A tryptophan set in a helix, with an arginine as its next neighbour, marked the site examined here on a bacterial glutathione S-transferase-like protein. Strand and loop residues completed the surface, and the binder facing it was a nanobody. Structures and outcomes alike were computed rather than measured, with each effect inferred by comparing predicted interfaces.

The target sequence was: MSKQRLYHLCARDAWRAAASQGRYEGSALDRSDGFIHCSTLEQVEATANRFFAGRTDLVLLTINPARIDGDLRWEAAASRDGELFPHVYGVLPLEAVLSAETWQPDRDGLFRLSVTDDTPL

The starting nanobody was: QVQLQESGGGLVQAGGSLRLSCAASGSISSITAVGWYRQAPGKQRELVAVIFLNWRDYADSVKGRFTISRDNAKNTVYLQMDSLRPEDTAVYYCNAIRARGKGKNYWGQGTQVTVSS

Backbone model:
């Protein structure tokens, strides 16, 4: 598996708190599940539209997996037809976050990627 | 070691403006986030604004009135405060987070802002 960027979707308020604390421990759901739910570039748009459609408070984090202070596992989600998703077990330090960007839906309430950098890390 | 120095505080009439500066010195190449906090007498310190790379956010109480910005060439972060209200009276502190220090926090000494009616 080459070293590719991972993506994480979180609420604006959660990211504001994490940025001010110097580390990100995941959403309430992530903490309850015991891992941070991430996506590949190819998965993140569908994830945003499936679970976050119409949200105006969404922040897209771009993550360098080499900087994760935990374990990265690729695990199946039954609700996603058995597709493997990257799950981060552990804490996400700010240095692992390559960018943070407010991601607004279009006029139809759907999220579309406009510009991404998929150059291998 | 990073040292932070706030400046730009003072006395201002309600409706006025001030710009706070947080100048960083020392080994600052790894600072990833800067926050502005304030503490009014008898109250807990609260976050008012944060900047992480190019991403910015604000507490609801100051949104639309305060603007955080960064000048990397001067190693300085600013808080532009417009439409000031007496309830904005507080000591304002900047806080910097270094990525390589496991998110280690560095605090300035604070600058007093007093908004008179």
């Amino acid at each position: 598996m080459s070293k590719q960027r991972l993506y994480h979707l979180c609420a604006r308020d959660a990211w504001r708190a994490a940025a001010s604390q110097g580390r990100y421990e995941g959403s309430a759901l992530d903490r309850s599940d015991g891992f941070i739910h991430c996506s590949t570039l190819e998965q993140v748009e569908a994830t945003a539209n499936r679970f976050f459609a119409g949200r105006t408070d969404l922040v897209l984090l771009t993550i360098n997996p080499a900087r994760i202070d935990g374990d990265l596992r690729w695990e199946a989600a039954a609700s996603r037809d058995g597709e493997l998703f990257p799950h981060v077990y552990g804490v996400l330090p700010l240095e692992a976050v390559l960018s943070a960007e407010t991601w607004q839906p279009d006029r139809d309430g759907l999220f579309r990627l406009s510009v991404t950098d998929d150059t291998p890390l | 070691q990073v040292q932070l120095q706030e400046s730009g505080g003072g006395l201002v009439q309600a409706g006025g403006s001030l710009r706070l500066s947080c100048a960083a010195s020392g080994s600052i190449s790894s600072i990833t986030a800067v926050g502005w906090y304030r503490q009014a007498p008898g109250k807990q310190r609260e976050l008012v604004a944060v900047i992480f790379l190019n991403w910015r956010d604000y507490a609801d109480s100051v949104k639309g009135r305060f603007t955080i910005s960064r000048d990397n060439a001067k190693n300085t972060v600013y808080l532009q405060m417009d439409s000031l209200r007496p309830e904005d009276t507080a000591v304002y502190y900047c806080n910097a987070i270094r990525a390589r220090g496991k998110g280690k926090n560095y605090w300035g000494q604070g600058t007093q802002v007093t908004v008179s009616s």

Numbering ran sequentially along each chain, without an antibody scheme. In the starting model, the binder's CDR2 placed F52 against target W15, L94, V97 and A100. Binder W55 lay against target W15, R16, V59, A100 and E101 and hydrogen-bonded to T102, while binder D57 formed salt bridges with target R12 and R16. Binder L47, V50 and I97 met the target helix between R16 and S20. Each round introduced mutations into the incumbent, the best design up to that point.

In round 1, with T32F+V50S+F52I+W55L, binding was expected to fall far below that of the starting design. The variant could not be placed on the target with confidence. Both aromatic rings flanking target W15 had been exchanged for smaller aliphatic groups, a plausible cause, although the mutations at binder T32 and V50 could also have contributed.

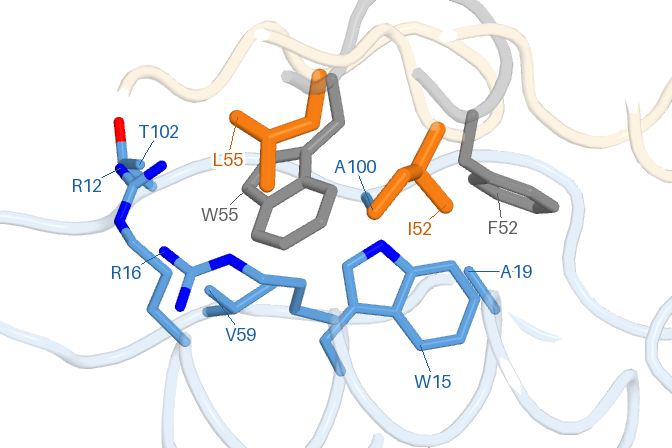
W55L and F52I near target W15, R16 and A100, with old side chains in gray, new ones in orange and target residues in blue. These views use one predicted model apiece and draw its polar contacts as dashes; a bond that most other predictions lack is treated as absent in the text.

The binder carrying R56T+N105K, in round 2, was predicted to outperform the incumbent, and replaced it. Position 56 had no stable contact before or after. In CDR3, N105 had only grazed target S20, whereas the longer lysine rested on target Q21. Binder Y37 also gained a hydrogen bond to S20, while binder A99 loosened from target E95. The lysine's reach may have helped, but neither mutation was tested alone.

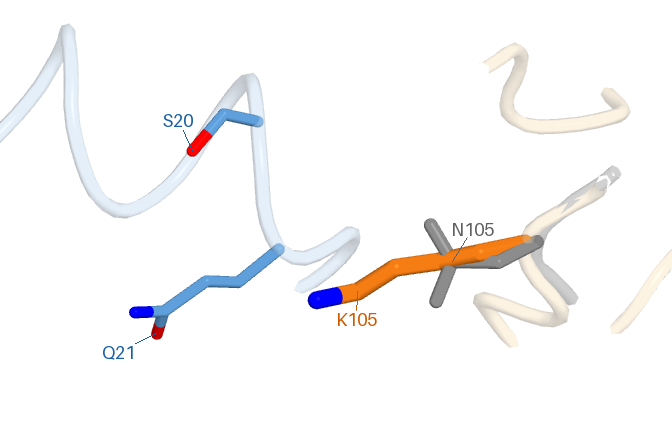
N105K beside target S20 and Q21.

In the round 3 model, F52Y+N95S+A99L+G103N left the binder far worse at binding. The tyrosine hydrogen-bonded to the backbone of target L94 and V97 but gave up the contact with A100. Binder L99 settled against target L94 and E95, while binder S95 and N103 contributed little, and the links of Y37 to target S20 and K105 to target Q21 disappeared. New contacts thus accompanied a large loss that could not be assigned to one mutation.

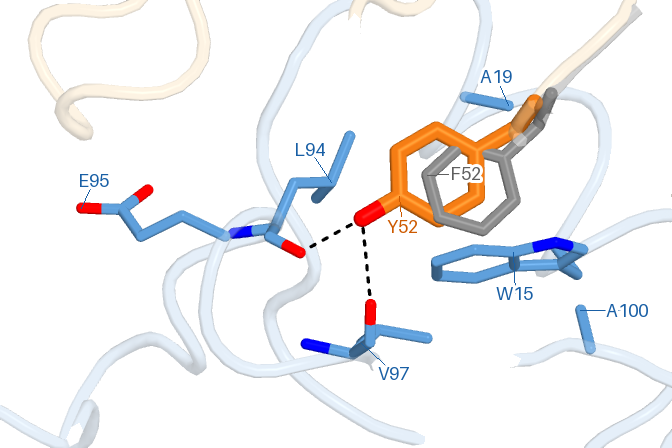
F52Y among target W15, L94, V97 and A100.

For predicted binding, W55R in round 4 was severely detrimental. No reliable arrangement of the complex emerged. The indole had offered a broad, flat face to target W15 and its neighbours, as well as a hydrogen bond to T102. A flexible arginine probably reproduced that shape poorly, and would have brought positive charge close to target R12 and R16.

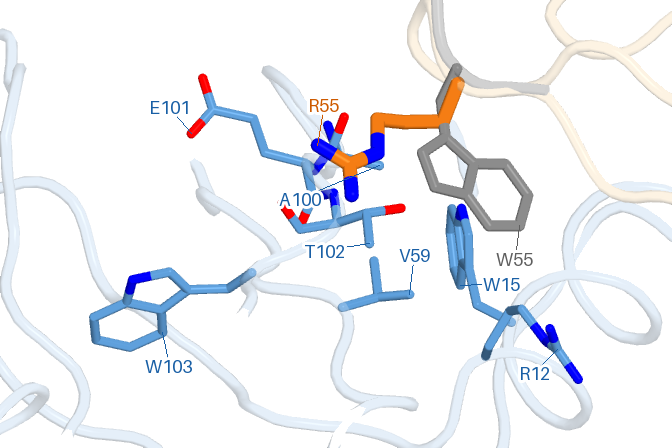
W55R laid onto the earlier design's pose, near target R12, W15 and T102.

Once T32N was introduced in round 5, binding was expected to stay about level, and the incumbent was retained. The CDR1 threonine had lacked a persistent contact, and the asparagine merely brushed target L94 and E95, while binder Y37 lost its hydrogen bond to target S20. Position 32 seemed peripheral enough to accept either small polar residue.

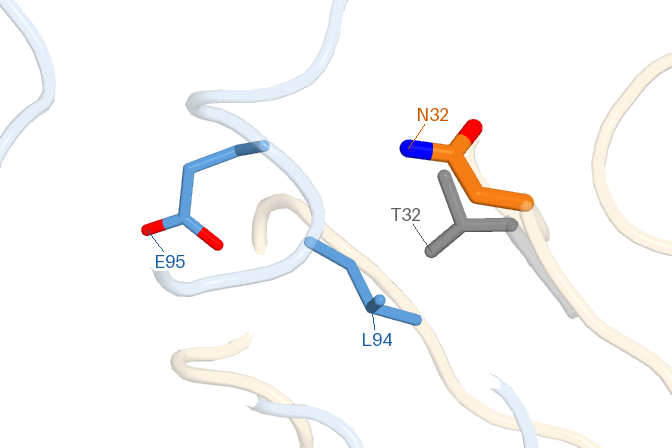
T32N beside target L94 and E95.

Round 6 produced a binder with A99S, which roughly matched the incumbent in predicted binding and was not kept. The alanine had skimmed target E95, whereas the serine leaned on target L94. Binder I97 gained contact with target S20 as Y37 lost its hydrogen bond there, suggesting an exchange of contacts with little net benefit.

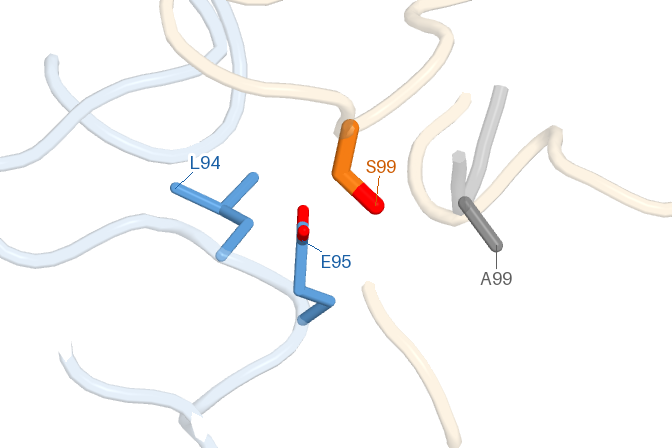
A99S beside target L94 and E95.

Modelled alone in round 7, F52Y made the binder much worse at binding. The ring kept its neighbours, and the tyrosine again hydrogen-bonded to the backbone of target L94 and V97. Binder V50 lost target A19, although CDR3 gained some packing. These contacts did not readily explain so large a decline, but burying a hydroxyl in a mostly nonpolar pocket may have cost more than its bonds repaid.

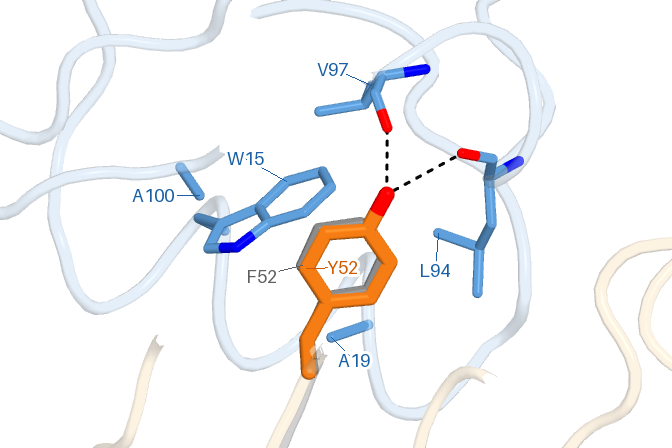
F52Y among target W15, A19, L94 and V97.

G103D, in round 8, was predicted to be beneficial and entered the incumbent. The aspartate itself only skirted target G22, much as the glycine had. The gains lay elsewhere, with binder F52 meeting target A19, I97 meeting target S20 and A99 meeting target E95, at the cost of a Y37 hydrogen bond. Replacing a flexible glycine may have steadied CDR3 and so acted indirectly.

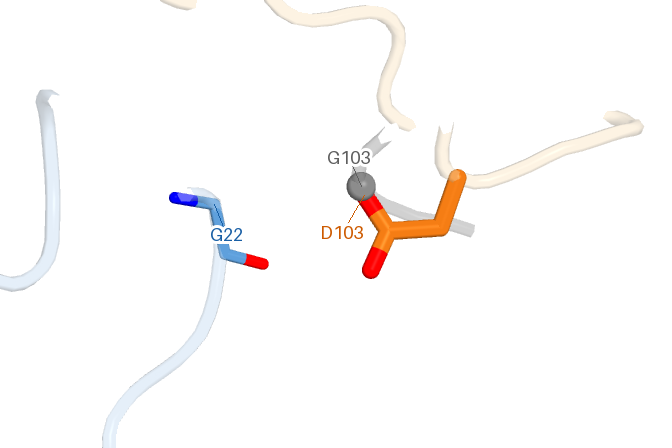
G103D beside target G22.

With F52A in round 9, binding was expected to drop sharply. Where phenylalanine had spanned target W15, A19, L94, V97 and A100, alanine scarcely reached W15 and A19. Binder T32, L53 and N54 found new contacts, but L47 and V50 slipped from target S20 and A19, respectively. The rearrangement apparently could not compensate for an emptied hydrophobic pocket.

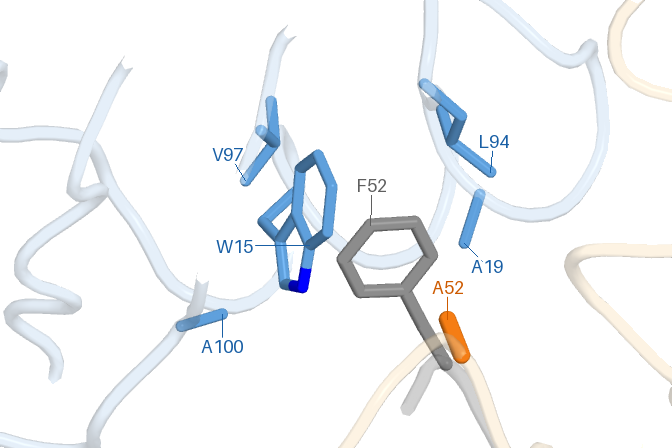
F52A among target W15, A19, L94 and V97.

The round 10 variant, F52S+Y58F+I97N+D103N, was predicted to underperform the incumbent by a wide margin. Its position on the target was uncertain. Polar residues had replaced both the binder's pocket-filling F52 and its I97, which had covered target S20 and G22. Lost nonpolar packing was a likely explanation, though the mutations could not be separated.

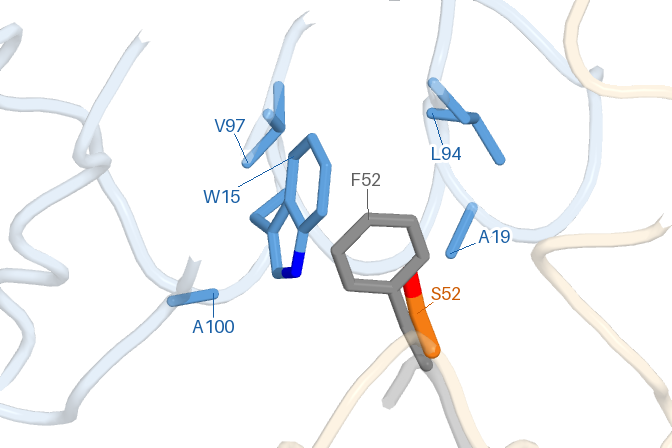
F52S among target W15, L94, V97 and A100.

In the model for round 11, F52L+D103T left the binder no better or worse at binding, and the incumbent stood. Leucine held target W15 and A19 and reached A18, but relinquished L94, V97 and A100. The threonine hydrogen-bonded to the backbone of target G22, and binder T32, A33 and L53 gained packing as some framework contacts faded. A sizeable aliphatic residue was therefore tolerable at position 52, at least alongside D103T.

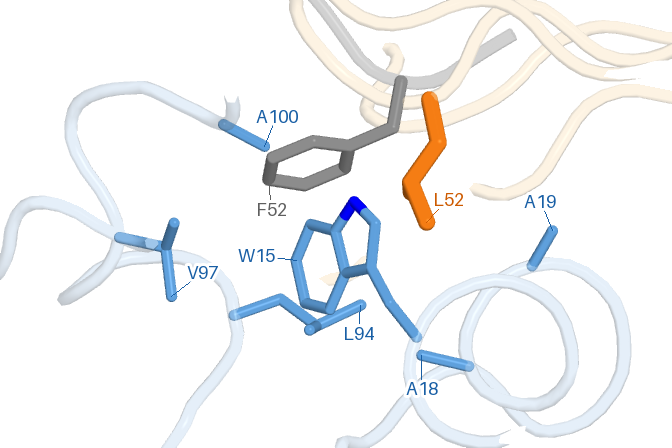
F52L near target W15, A18 and A19.

For computed binding, L53D in round 12 was strongly detrimental. The model settled on no dependable complex, even though the leucine had only lightly touched target V97, L98 and S99. So faint a contact suggested that the harm came from the incoming aspartate, perhaps through placing a charge beside a largely nonpolar stretch.

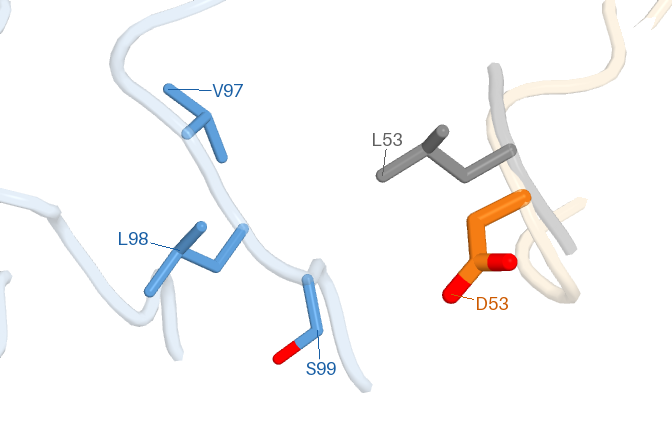
L53D beside target V97, L98 and S99.

Once L53F+T56E+D57A+I97Q was considered in round 13, binding was expected to decrease greatly. Again the binder could not be reliably positioned. D57A removed the carboxylate that had paired with target R12 and R16, and I97Q put a polar amide where isoleucine had met target S20 and G22. Either might have mattered, as might the added bulk at binder position 53 or the charge at 56.

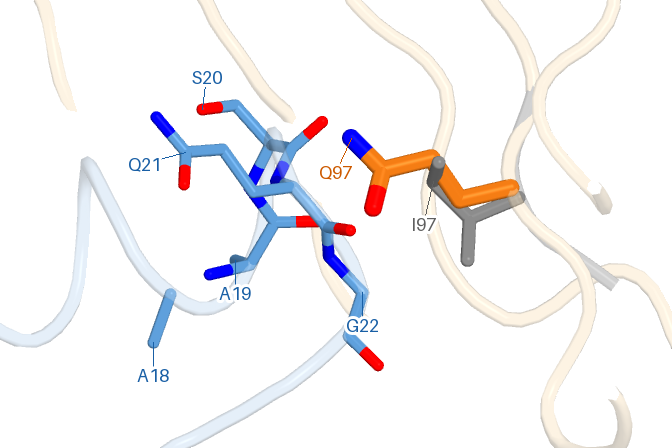
I97Q laid onto the earlier design's pose, near target S20, Q21 and G22.

The binder carrying only F52S, in round 14, fell far short of the incumbent in predicted binding. No trustworthy binding geometry was found, so this mutation alone could have accounted for round 10. Being small and polar, serine presumably left the pocket between target W15, L94 and V97 unfilled.

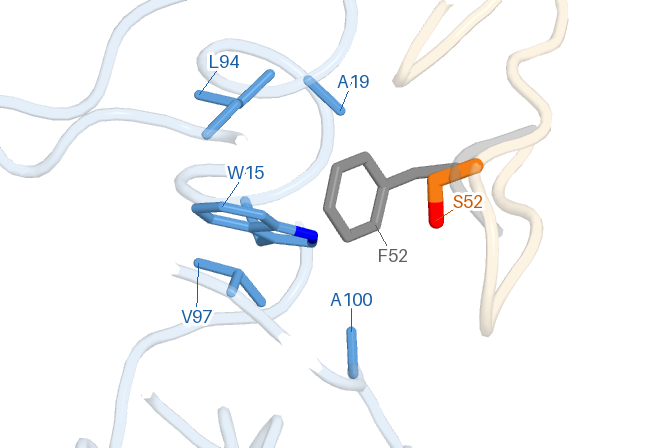
F52S laid onto the earlier design's pose, near target W15, L94 and V97.

In round 15, T32N+L53G+A99S+K104E appeared in the model to improve binding, and the variant became the incumbent. Binder S99 now hydrogen-bonded to the backbone of target L94 and E95, and binder N32 and I97 both lay against L94. Binder F52 traded target A19 for target S99, while binder G53 and E104 made no lasting contact. Since T32N and A99S had each been neutral in an earlier incumbent, the gain may have depended on their combination or on the reshaped loops around them.

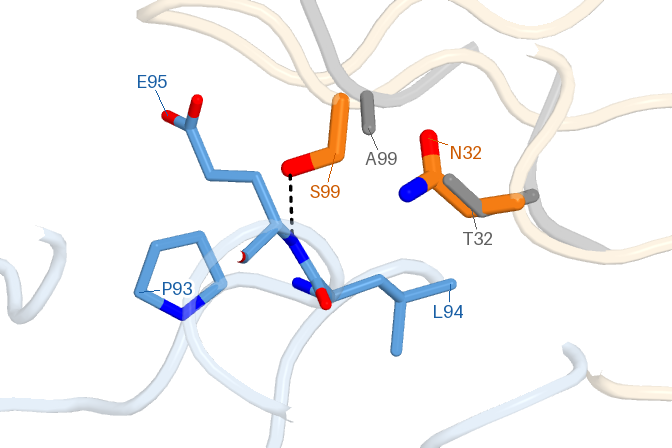
A99S and T32N near target P93, L94 and E95.

F52Y+R100G+G101N+D103V, in round 16, was predicted to be highly detrimental. The tyrosine made its familiar backbone hydrogen bonds but lost target S99 and A100. Binder N101 lacked the backbone bond that glycine had made to target E95, and although binder S99 gained bonds, Y37, L47 and V50 lost contacts with the target helix. The result was consistent with the earlier cost of F52Y, without clearing the CDR3 mutations.

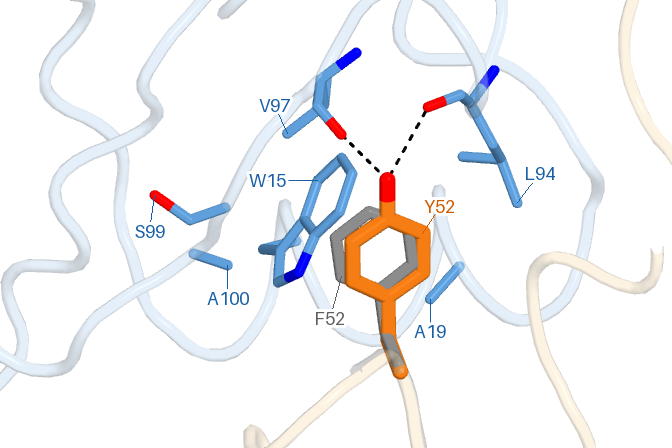
F52Y among target W15, L94, V97 and S99.

With W55V+S99M in round 17, binding was expected to weaken markedly. The complex could not be modelled with confidence. Valine was probably too short to cover the surface from target W15 to T102, and methionine lacked the hydroxyl with which binder S99 could bond to the target backbone. Their separate shares remained unknown.

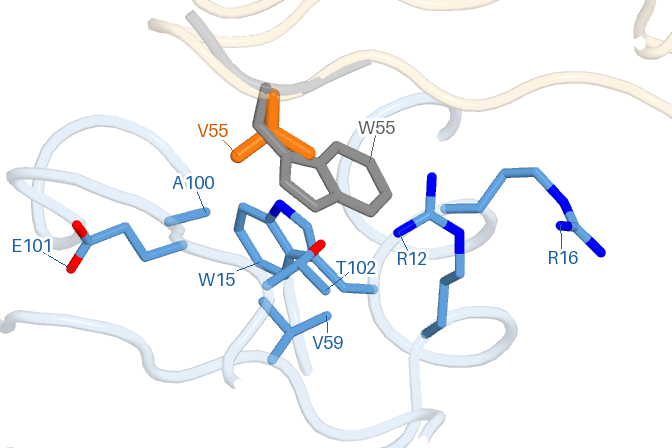
W55V laid onto the earlier design's pose, near target W15, R16 and T102.

The binder bearing D103W, in round 18, was predicted to perform far below the incumbent. Tryptophan kept the contact with target G22 and added R23, but binder S99 let go of target L94, and Y37 lost its hydrogen bond to the backbone of target S20. The bulky ring may have displaced CDR3, sacrificing better contacts than it supplied.

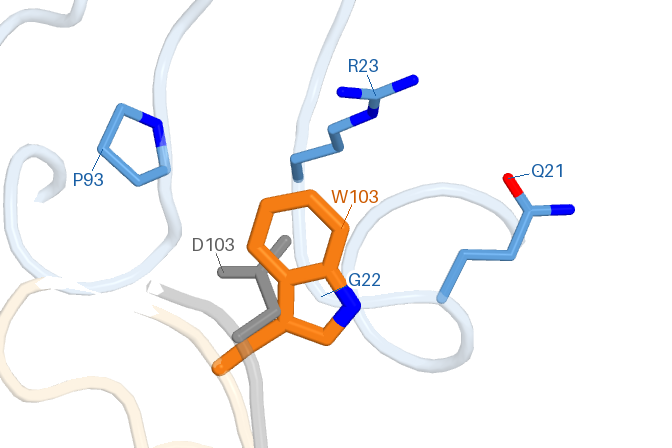
D103W near target G22 and R23.

The best design overall was that of round 15, combining T32N+L53G+R56T+A99S+G103D+K104E+N105K. Its interface was modelled with confidence, and its predicted binding was far better than that of the starting nanobody.

Its sequence was: QVQLQESGGGLVQAGGSLRLSCAASGSISSINAVGWYRQAPGKQRELVAVIFGNWTDYADSVKGRFTISRDNAKNTVYLQMDSLRPEDTAVYYCNAIRSRGKDEKYWGQGTQVTVSS

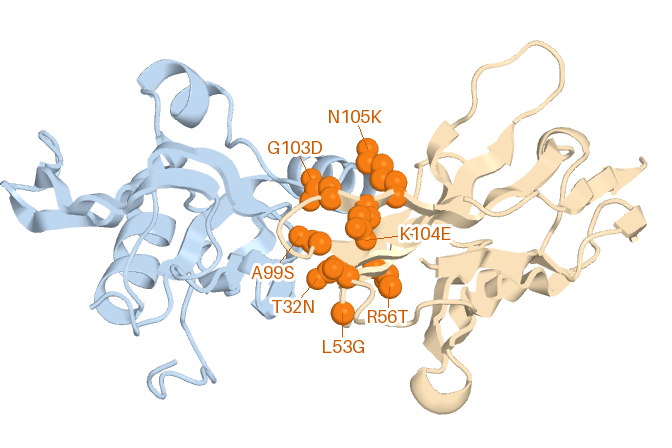
The final complex, with the target in pale blue, the binder in pale orange and side chains differing from the start as orange spheres.

Taken together, the predictions favoured a hydrophobic CDR2 core around target W15. Binder position 55 was best served by tryptophan, with its broad ring and hydrogen bond to target T102, and position 52 by phenylalanine, with leucine tolerated in one combination. The favoured design also kept binder D57 against target R12 and R16, and a nonpolar I97 over target S20 to G22, although neither was tested alone. Its CDR3 offered a small hydrogen-bonding serine at 99 to the backbone of target L94 and E95, glycine at 101, aspartate at 103 and a lysine at 105 reaching target Q21. The predictions argued against small side chains or tyrosine at binder position 52, aspartate at 53, replacement of W55, and a bulky ring at 103.